Q: A leucine, the second of an adjacent pair in a helix, sits at the site in question on succinate dehydrogenase assembly factor 2 from Roseobacteraceae. The binder is a nanobody, numbered sequentially along its chain.

Target: MTNVSDNEARLKRARMRSMRRGIKEMDLILVAYCEARLTTMDPATLTQYESLLNENDQDLYQWVSGQAEAPETLQTMVADIRSVALLATGGVGLRG

Starting binder: QVQLQESGGGLVQAGGSLRLSCAASGSTSSILATGWYRQAPGKEREFVAGITGLGATKYADSVKGRFTISRDNDTVYLQMNSLKPEDTAVYYCAALTTEYRGPELRFNYWGQGTQVTVSS

A model of the two together, with the target as the first chain:
Amino acid sequence: MTNVSDNEARLKRARMRSMRRGIKEMDLILVAYCEARLTTMDPATLTQYESLLNENDQDLYQWVSGQAEAPETLQTMVADIRSVALLATGGVGLRG
Amino acid sequence: QVQLQESGGGLVQAGGSLRLSCAASGSTSSILATGWYRQAPGKEREFVAGITGLGATKYADSVKGRFTISRDNDTVYLQMNSLKPEDTAVYYCAALTTEYRGPELRFNYWGQGTQVTVSS
């Protein structure tokens, strides 16, 4: 059997997990990121995104807002999330 | 330190095309996103298009389908097709870099702008 249906299931779960967070701001940020990136992630990047989704929402928000440094293994992805969030707002910024 | 220099503006008739360039210099590896803004006389500066370091793009609704943002190394381009008189403005390039910190994300480096004039 092909890995295509397994990949589609992974993407669907990642999208659902992105939009169902415990903090409304994280919902908005991660939904924007999914719309920008999710279907173009290579397998390694998707695995890293799934790992990021396992983190708690308070930590994620502190990293994305720049209030705390992300773990080294997630720093590149968090920087990308920050840049996409900026574009989604048209440069107005996120409310703190 | 990042410096941004816009070029490619000018006068063009409605329906025409222009390609703007934003050349970045300095600590260009710190750039996370580059965007284009425009400001017409008497109006607020508005977002036009943006591209992230990893290639995600965003467009204002007023330019979708007509404008295309792209990046080649340290230069970001804005291809503007099917230009209309309402596209007349000073176009600014802006960058978000890794050194920017704070709960409100905003572009922290700006170019000086290039004039685009679309005659009817």
């Amino acid at each position: 059997m092909t890995n295509v249906s397994d990949n589609e299931a992974r993407l669907k779960r990642a999208r659902m997990r992105s939009m169902r967070r415990g903090i409304k701001e994280m919902d908005l940020i991660l939904v924007a990121y999914c719309e920008a990136r999710l279907t173009t992630m290579d397998p390694a990047t998707l695995t890293q995104y799934e790992s990021l989704l396992n983190e708690n929402d308070q930590d994620l928000y502190q990293w994305v807002s720049g209030q705390a440094e992300a773990p080294e293994t997630l720093q590149t992805m968090v920087a990308d999330i920050r840049s996409v969030a900026l574009l989604a707002t048209g440069g107005v910024g996120l409310r703190g | 330190q990042v410096q941004l220099q816009e070029s490619g503006g000018g006068l063009v008739q409605a329906g025409g095309s222009l390609r703007l360039s934003c050349a970045a210099s300095g600590s260009t590896s710190s750039i996370l996103a580059t965007g284009w803004y425009r400001q017409a006389p008497g109006k607020e500066r508005e977002f036009v298009a943006g591209i992230t370091g990893l290639g995600a793009t965003k467009y204002a609704d007023s330019v979708k389908g007509r404008f295309t943002i792209s990046r080649d190394n340290d230069t970001v381009y804005l291809q503007m097709n099917s230009l209309k008189p309402e596209d007349t403005a000073v176009y600014y390039c802006a960058a978000l870099t890794t050194e920017y910190r704070g709960p409100e994300l905003r572009f922290n480096y700006w170019g000086q702008g290039t004039q685009v004039t679309v005659s009817s």

What kind of evidence is there?

A: Every structure and binding effect here is inferred by computation, and none is observed. Each mutant is compared with the working design, the best one so far.

Q: The starting binder has no reliable pose, so its K58, in CDR2, has no known partners. What does K58Y do?

A: The predicted effect is strongly positive, and this becomes the working design. A pose emerges with Y58 against target L87 and A88. An aromatic ring probably suits this nonpolar patch better than a charged lysine.

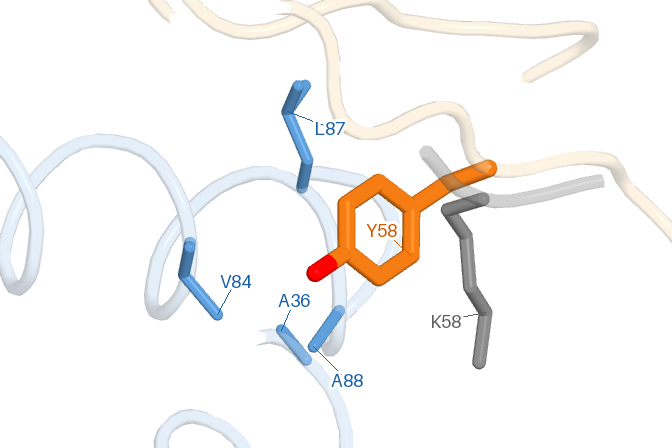
K58Y near target A36, V84, L87 and A88, with the old side chain gray, the new one orange and target residues blue. The close-ups each come from a single predicted structure, whose polar contacts are dashed; some don't hold up in repeat predictions, and the text doesn't count them.

Q: Binder G50, in CDR2, grazes target L87. What about G50M?

A: It has a large negative predicted effect, and no dependable pose remains. There may be no room for a side chain so close to L87.

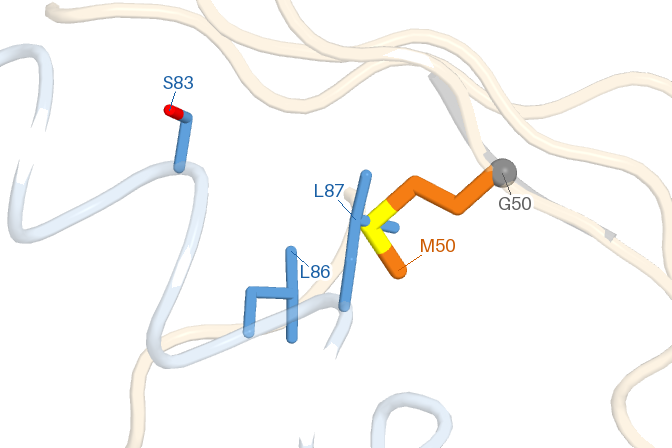
G50M laid onto the earlier pose, near target S83, L86 and L87.

Q: In CDR3, L105 rests on target R82 and L86. How does L105F fare?

A: The predicted effect is neutral, so L105 stays. The ring keeps L86 and reaches target I29, V64, S65, A85 and L94, but binder L32 and T52 lose contacts. Gains and losses may cancel.

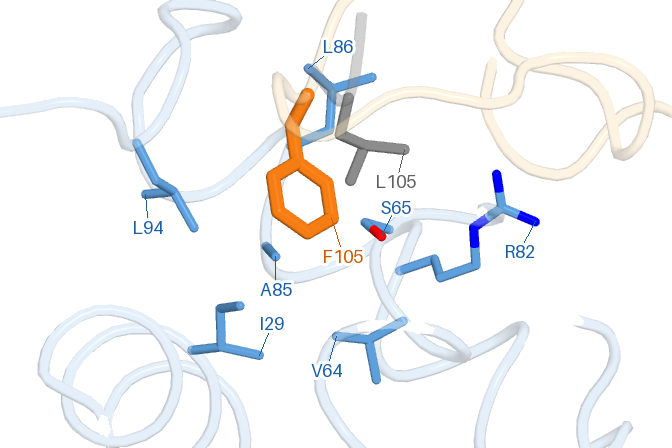
L105F among target I29, V64, S65, R82, A85, L86 and L94.

Q: F107, also in CDR3, lies against target L86 and L87. And F107W?

A: Strongly negative, in the prediction. Tryptophan covers the same leucines, but binder A33 leaves L87, and the hydrogen bonds from binder Y37 and T52 to target G90 and R37 disappear. The larger ring may nudge its neighbors away.

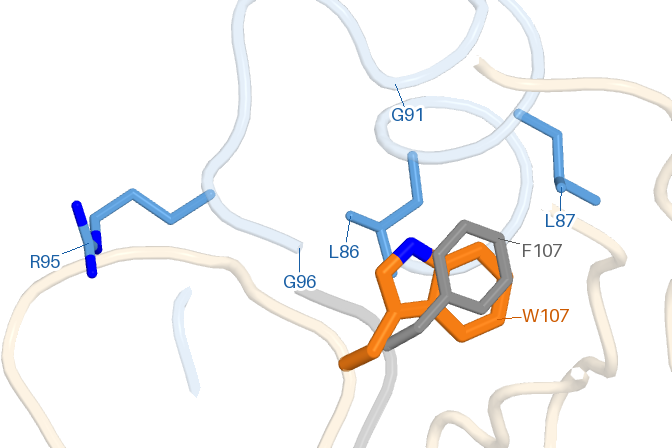
F107W beside target L86, L87, G91 and R95.

Q: T52, in CDR2, hydrogen-bonds to target R37 and touches S83 and V84, while L105 meets R82 and L86. What if T52Y and L105W come together?

A: Their predicted effect is strongly negative, leaving no credible pose. Either bulky ring could crowd the interface, and the two cannot be judged separately.

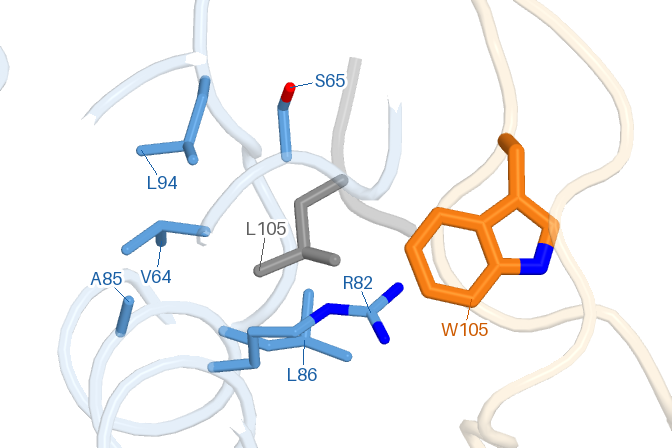
L105W laid onto the earlier pose, near target R82, L86 and L94.

Q: R101, in CDR3, hydrogen-bonds to the backbone of target G66. What follows from R101L?

A: A negative predicted effect. Leucine cannot make that bond and only brushes target R82, while binder A33 and Y37 lose contacts. The arginine may help position the loop.

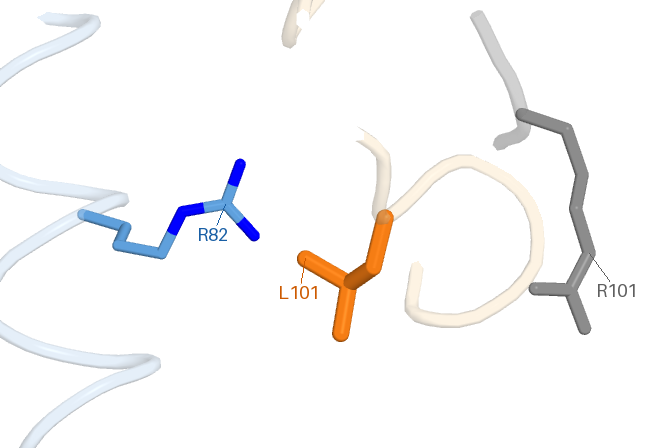
R101L near target R82, with the old binder laid onto the new pose.

Q: How does L105M compare with the leucine on target R82 and L86?

A: The predicted effect is negative. Methionine keeps both partners, but binder Y37 loses its bond to the target G90 backbone. The local contacts do not explain the decline.

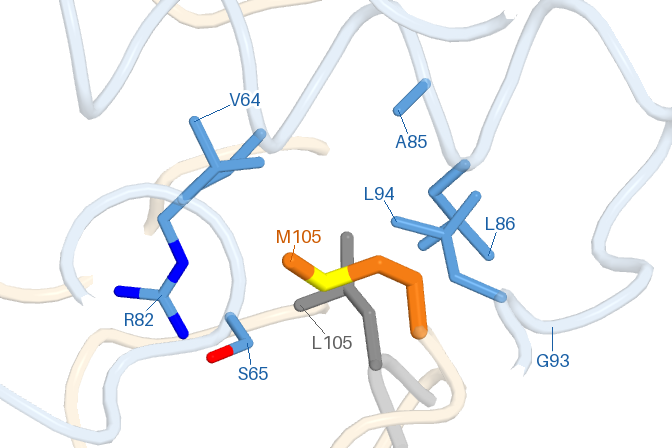
L105M near target R82, A85, L86 and L94.

Q: In CDR1, L32 sits on target A79. What does L32M bring?

A: Its predicted effect is negative. M32 still meets A79, but the binder's framework residues Y37 and F47 both lose hold of target G90. A small shift of the whole binder may be responsible.

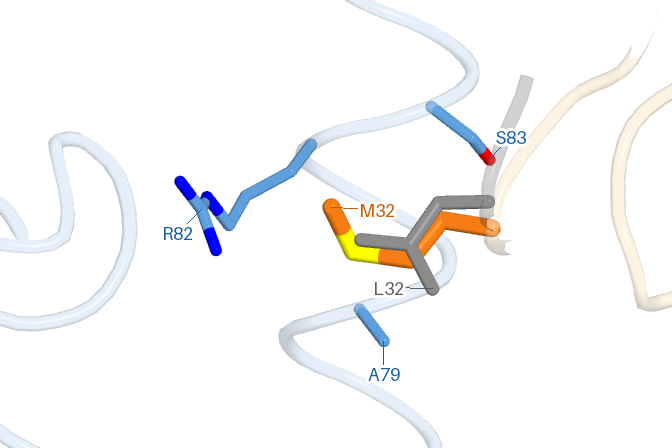
L32M beside target A79, R82 and S83.

Q: T52 bonds to target R37 and lies on S83 and V84. What happens with T52R?

A: The prediction shows a negative effect. Arginine forms a salt bridge with target D80, hydrogen-bonds to S83 and rests on V84 and L87. However, it brings positive charge close to R37, and binder L54 loses D80. Repulsion and crowding probably outweigh the new bonds.

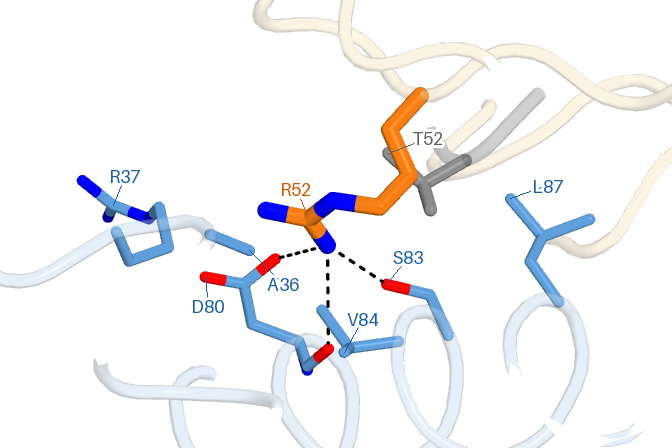
T52R among target R37, D80, S83, V84 and L87.

Q: A56, in CDR2, just reaches target R37, and L105 contacts R82 and L86. What about A56M with L105P?

A: Together they have a positive predicted effect, and both enter the working design. M56 lies along R37, and P105 keeps the leucine's partners. Binder G102 and E104 gain hydrogen bonds to the backbones of target S65 and L94, though T52 loses R37 and V84. Methionine may fill a gap and proline may steady CDR3, but neither can be credited alone.

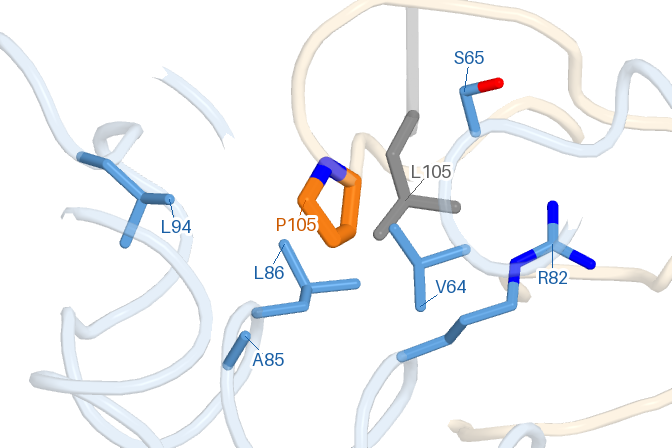
L105P near target S65, R82, L86 and L94.

Q: L54, in CDR2, leans on target D80. How does L54I do?

A: For this swap the predicted effect is negative. Isoleucine only skims target R37 and D80. Branching nearer the backbone probably fits this spot less well.

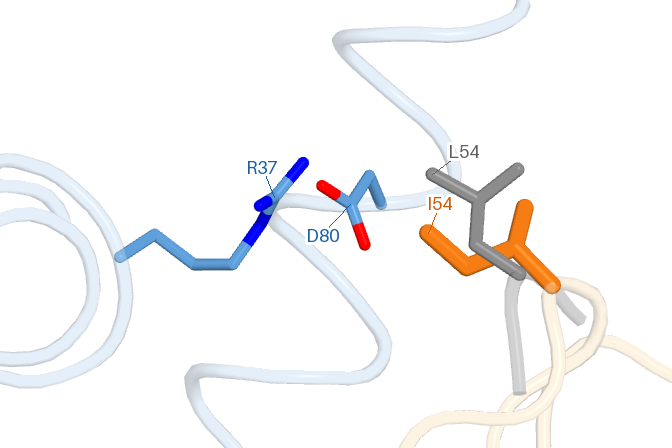
L54I beside target R37 and D80.

Q: I51, in CDR2, lightly touches target L87, and L54 is on D80. And I51D with L54N?

A: A strongly negative effect is predicted. D51 still grazes L87, N54 hardly reaches R37 and D80, and binder L32 and L96 let go of target R82. Position 51 usually faces a nanobody's core, where charge is costly, but either mutation could be responsible.

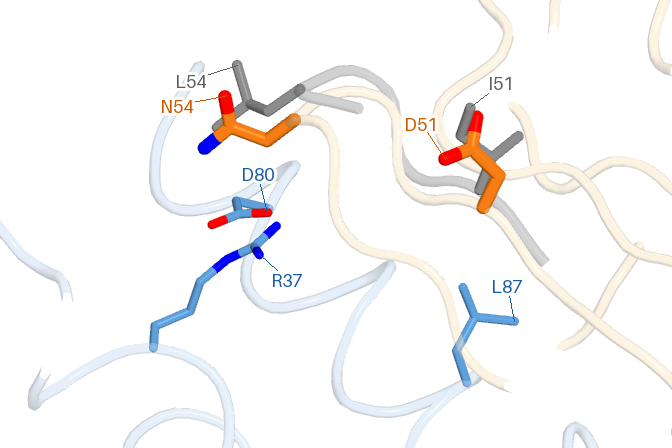
L54N and I51D near target R37, D80 and L87.

Q: What does L54F do in place of the leucine on target D80?

A: The predicted effect is large and negative. The ring contacts target R37, D80 and V84, while binder L96 loses R82. Shape seems to matter more here than added contact, though the size of the drop is unexplained.

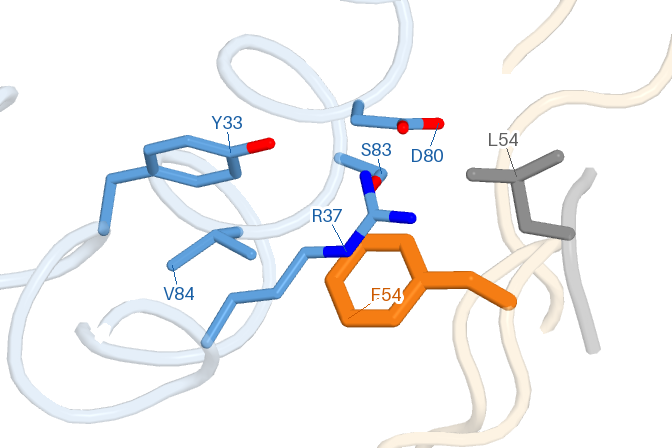
L54F near target R37, D80, S83 and V84.

Q: Y58 covers target L87 and A88. What comes of Y58F?

A: The predicted effect is positive, and F58 joins the working design. It keeps both partners and adds target A36 and V84, while binder L54 reaches T76 and M56 reaches A36. Without the hydroxyl, the ring probably settles further into the nonpolar patch.

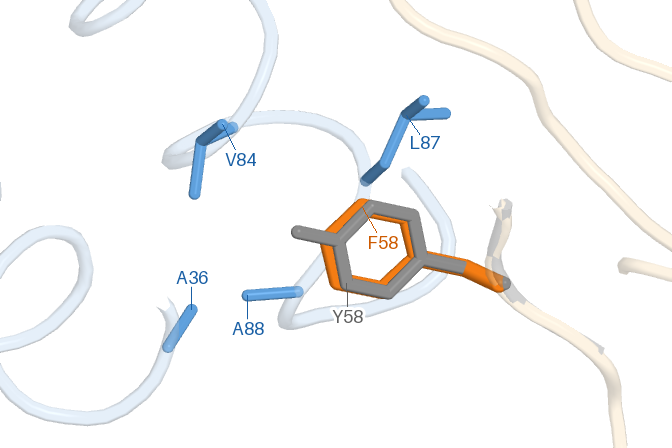
Y58F among target A36, V84, L87 and A88.

Q: L32 now touches target A79 and R82, and G50 grazes L87. How do L32I and G50E fare together?

A: Their predicted effect is strongly negative, with no trustworthy pose. As with G50M, a side chain at 50 may not fit, although L32I could contribute.

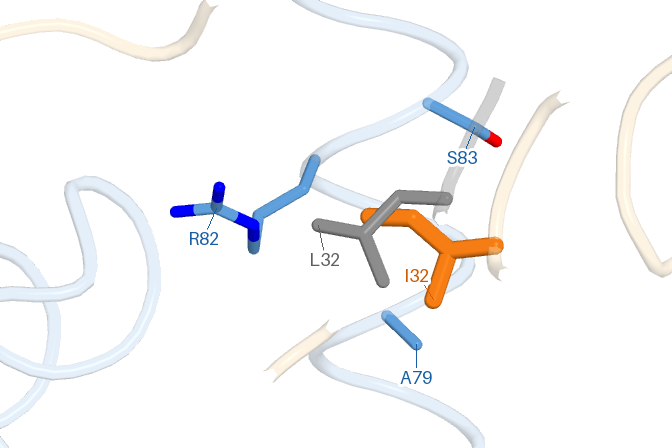
L32I near target A79, R82 and S83.

Q: L54 rests on target T76 and D80, and P105 on I29, R82 and L86. What about L54I with P105F?

A: The pair is negative in predicted effect. I54 trades T76 for R37. F105 keeps I29 and reaches V64, S65, A85 and L94 but leaves R82 and L86, and binder E104 loses its bond to L94. L54I was already unfavorable alone, so the ring's share is uncertain.

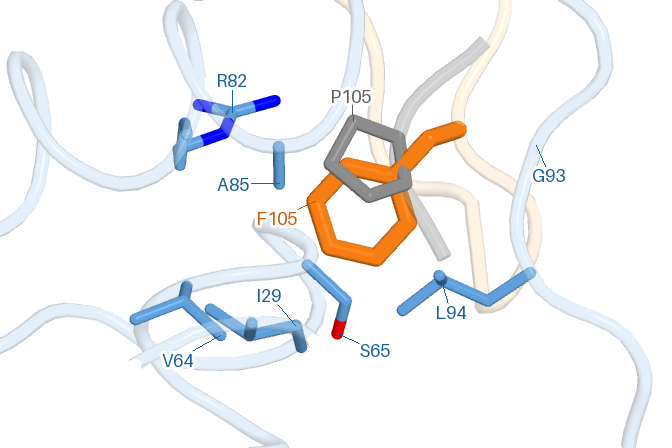
P105F among target I29, V64, S65, R82, A85 and L94.

Q: Which design is best overall?

A: The one carrying A56M, K58F and L105P. Its predicted binding is far better than the start's, with a confidently modelled interface.

Final binder: QVQLQESGGGLVQAGGSLRLSCAASGSTSSILATGWYRQAPGKEREFVAGITGLGMTFYADSVKGRFTISRDNDTVYLQMNSLKPEDTAVYYCAALTTEYRGPEPRFNYWGQGTQVTVSS

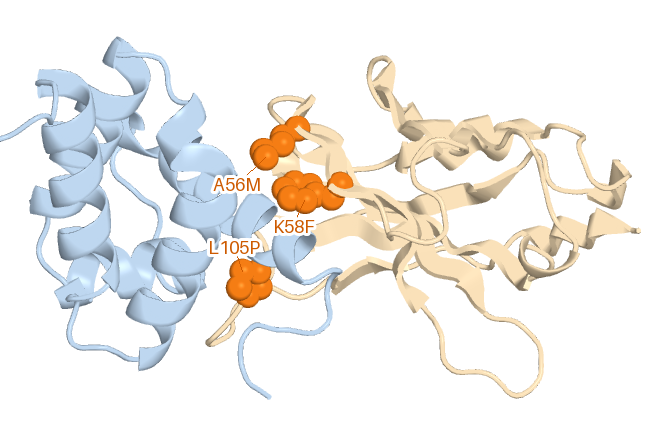
The whole final complex, target pale blue and binder pale orange, with side chains that differ from the start as orange spheres.

Q: What does this target want from a binder?

A: The predictions favor nonpolar cover for the helix from target A79 to A88. Phenylalanine at binder 58 suits the patch of A36, V84, L87 and A88, and another at 107 covers L86 and L87. Leucines are preferred at 32 and 54, and M56 on target R37 is favored jointly with P105 on I29, R82 and L86. Hydrogen bonds from binder Y37, G102 and E104 to the target backbone secure the edges, and arginine beats leucine at 101.

The predictions argue for keeping glycine at 50 and threonine at 52, and against positive charge near target R37 or larger rings at 54 and 107. Extra contacts at one position offer little when they cost the binder its hold elsewhere.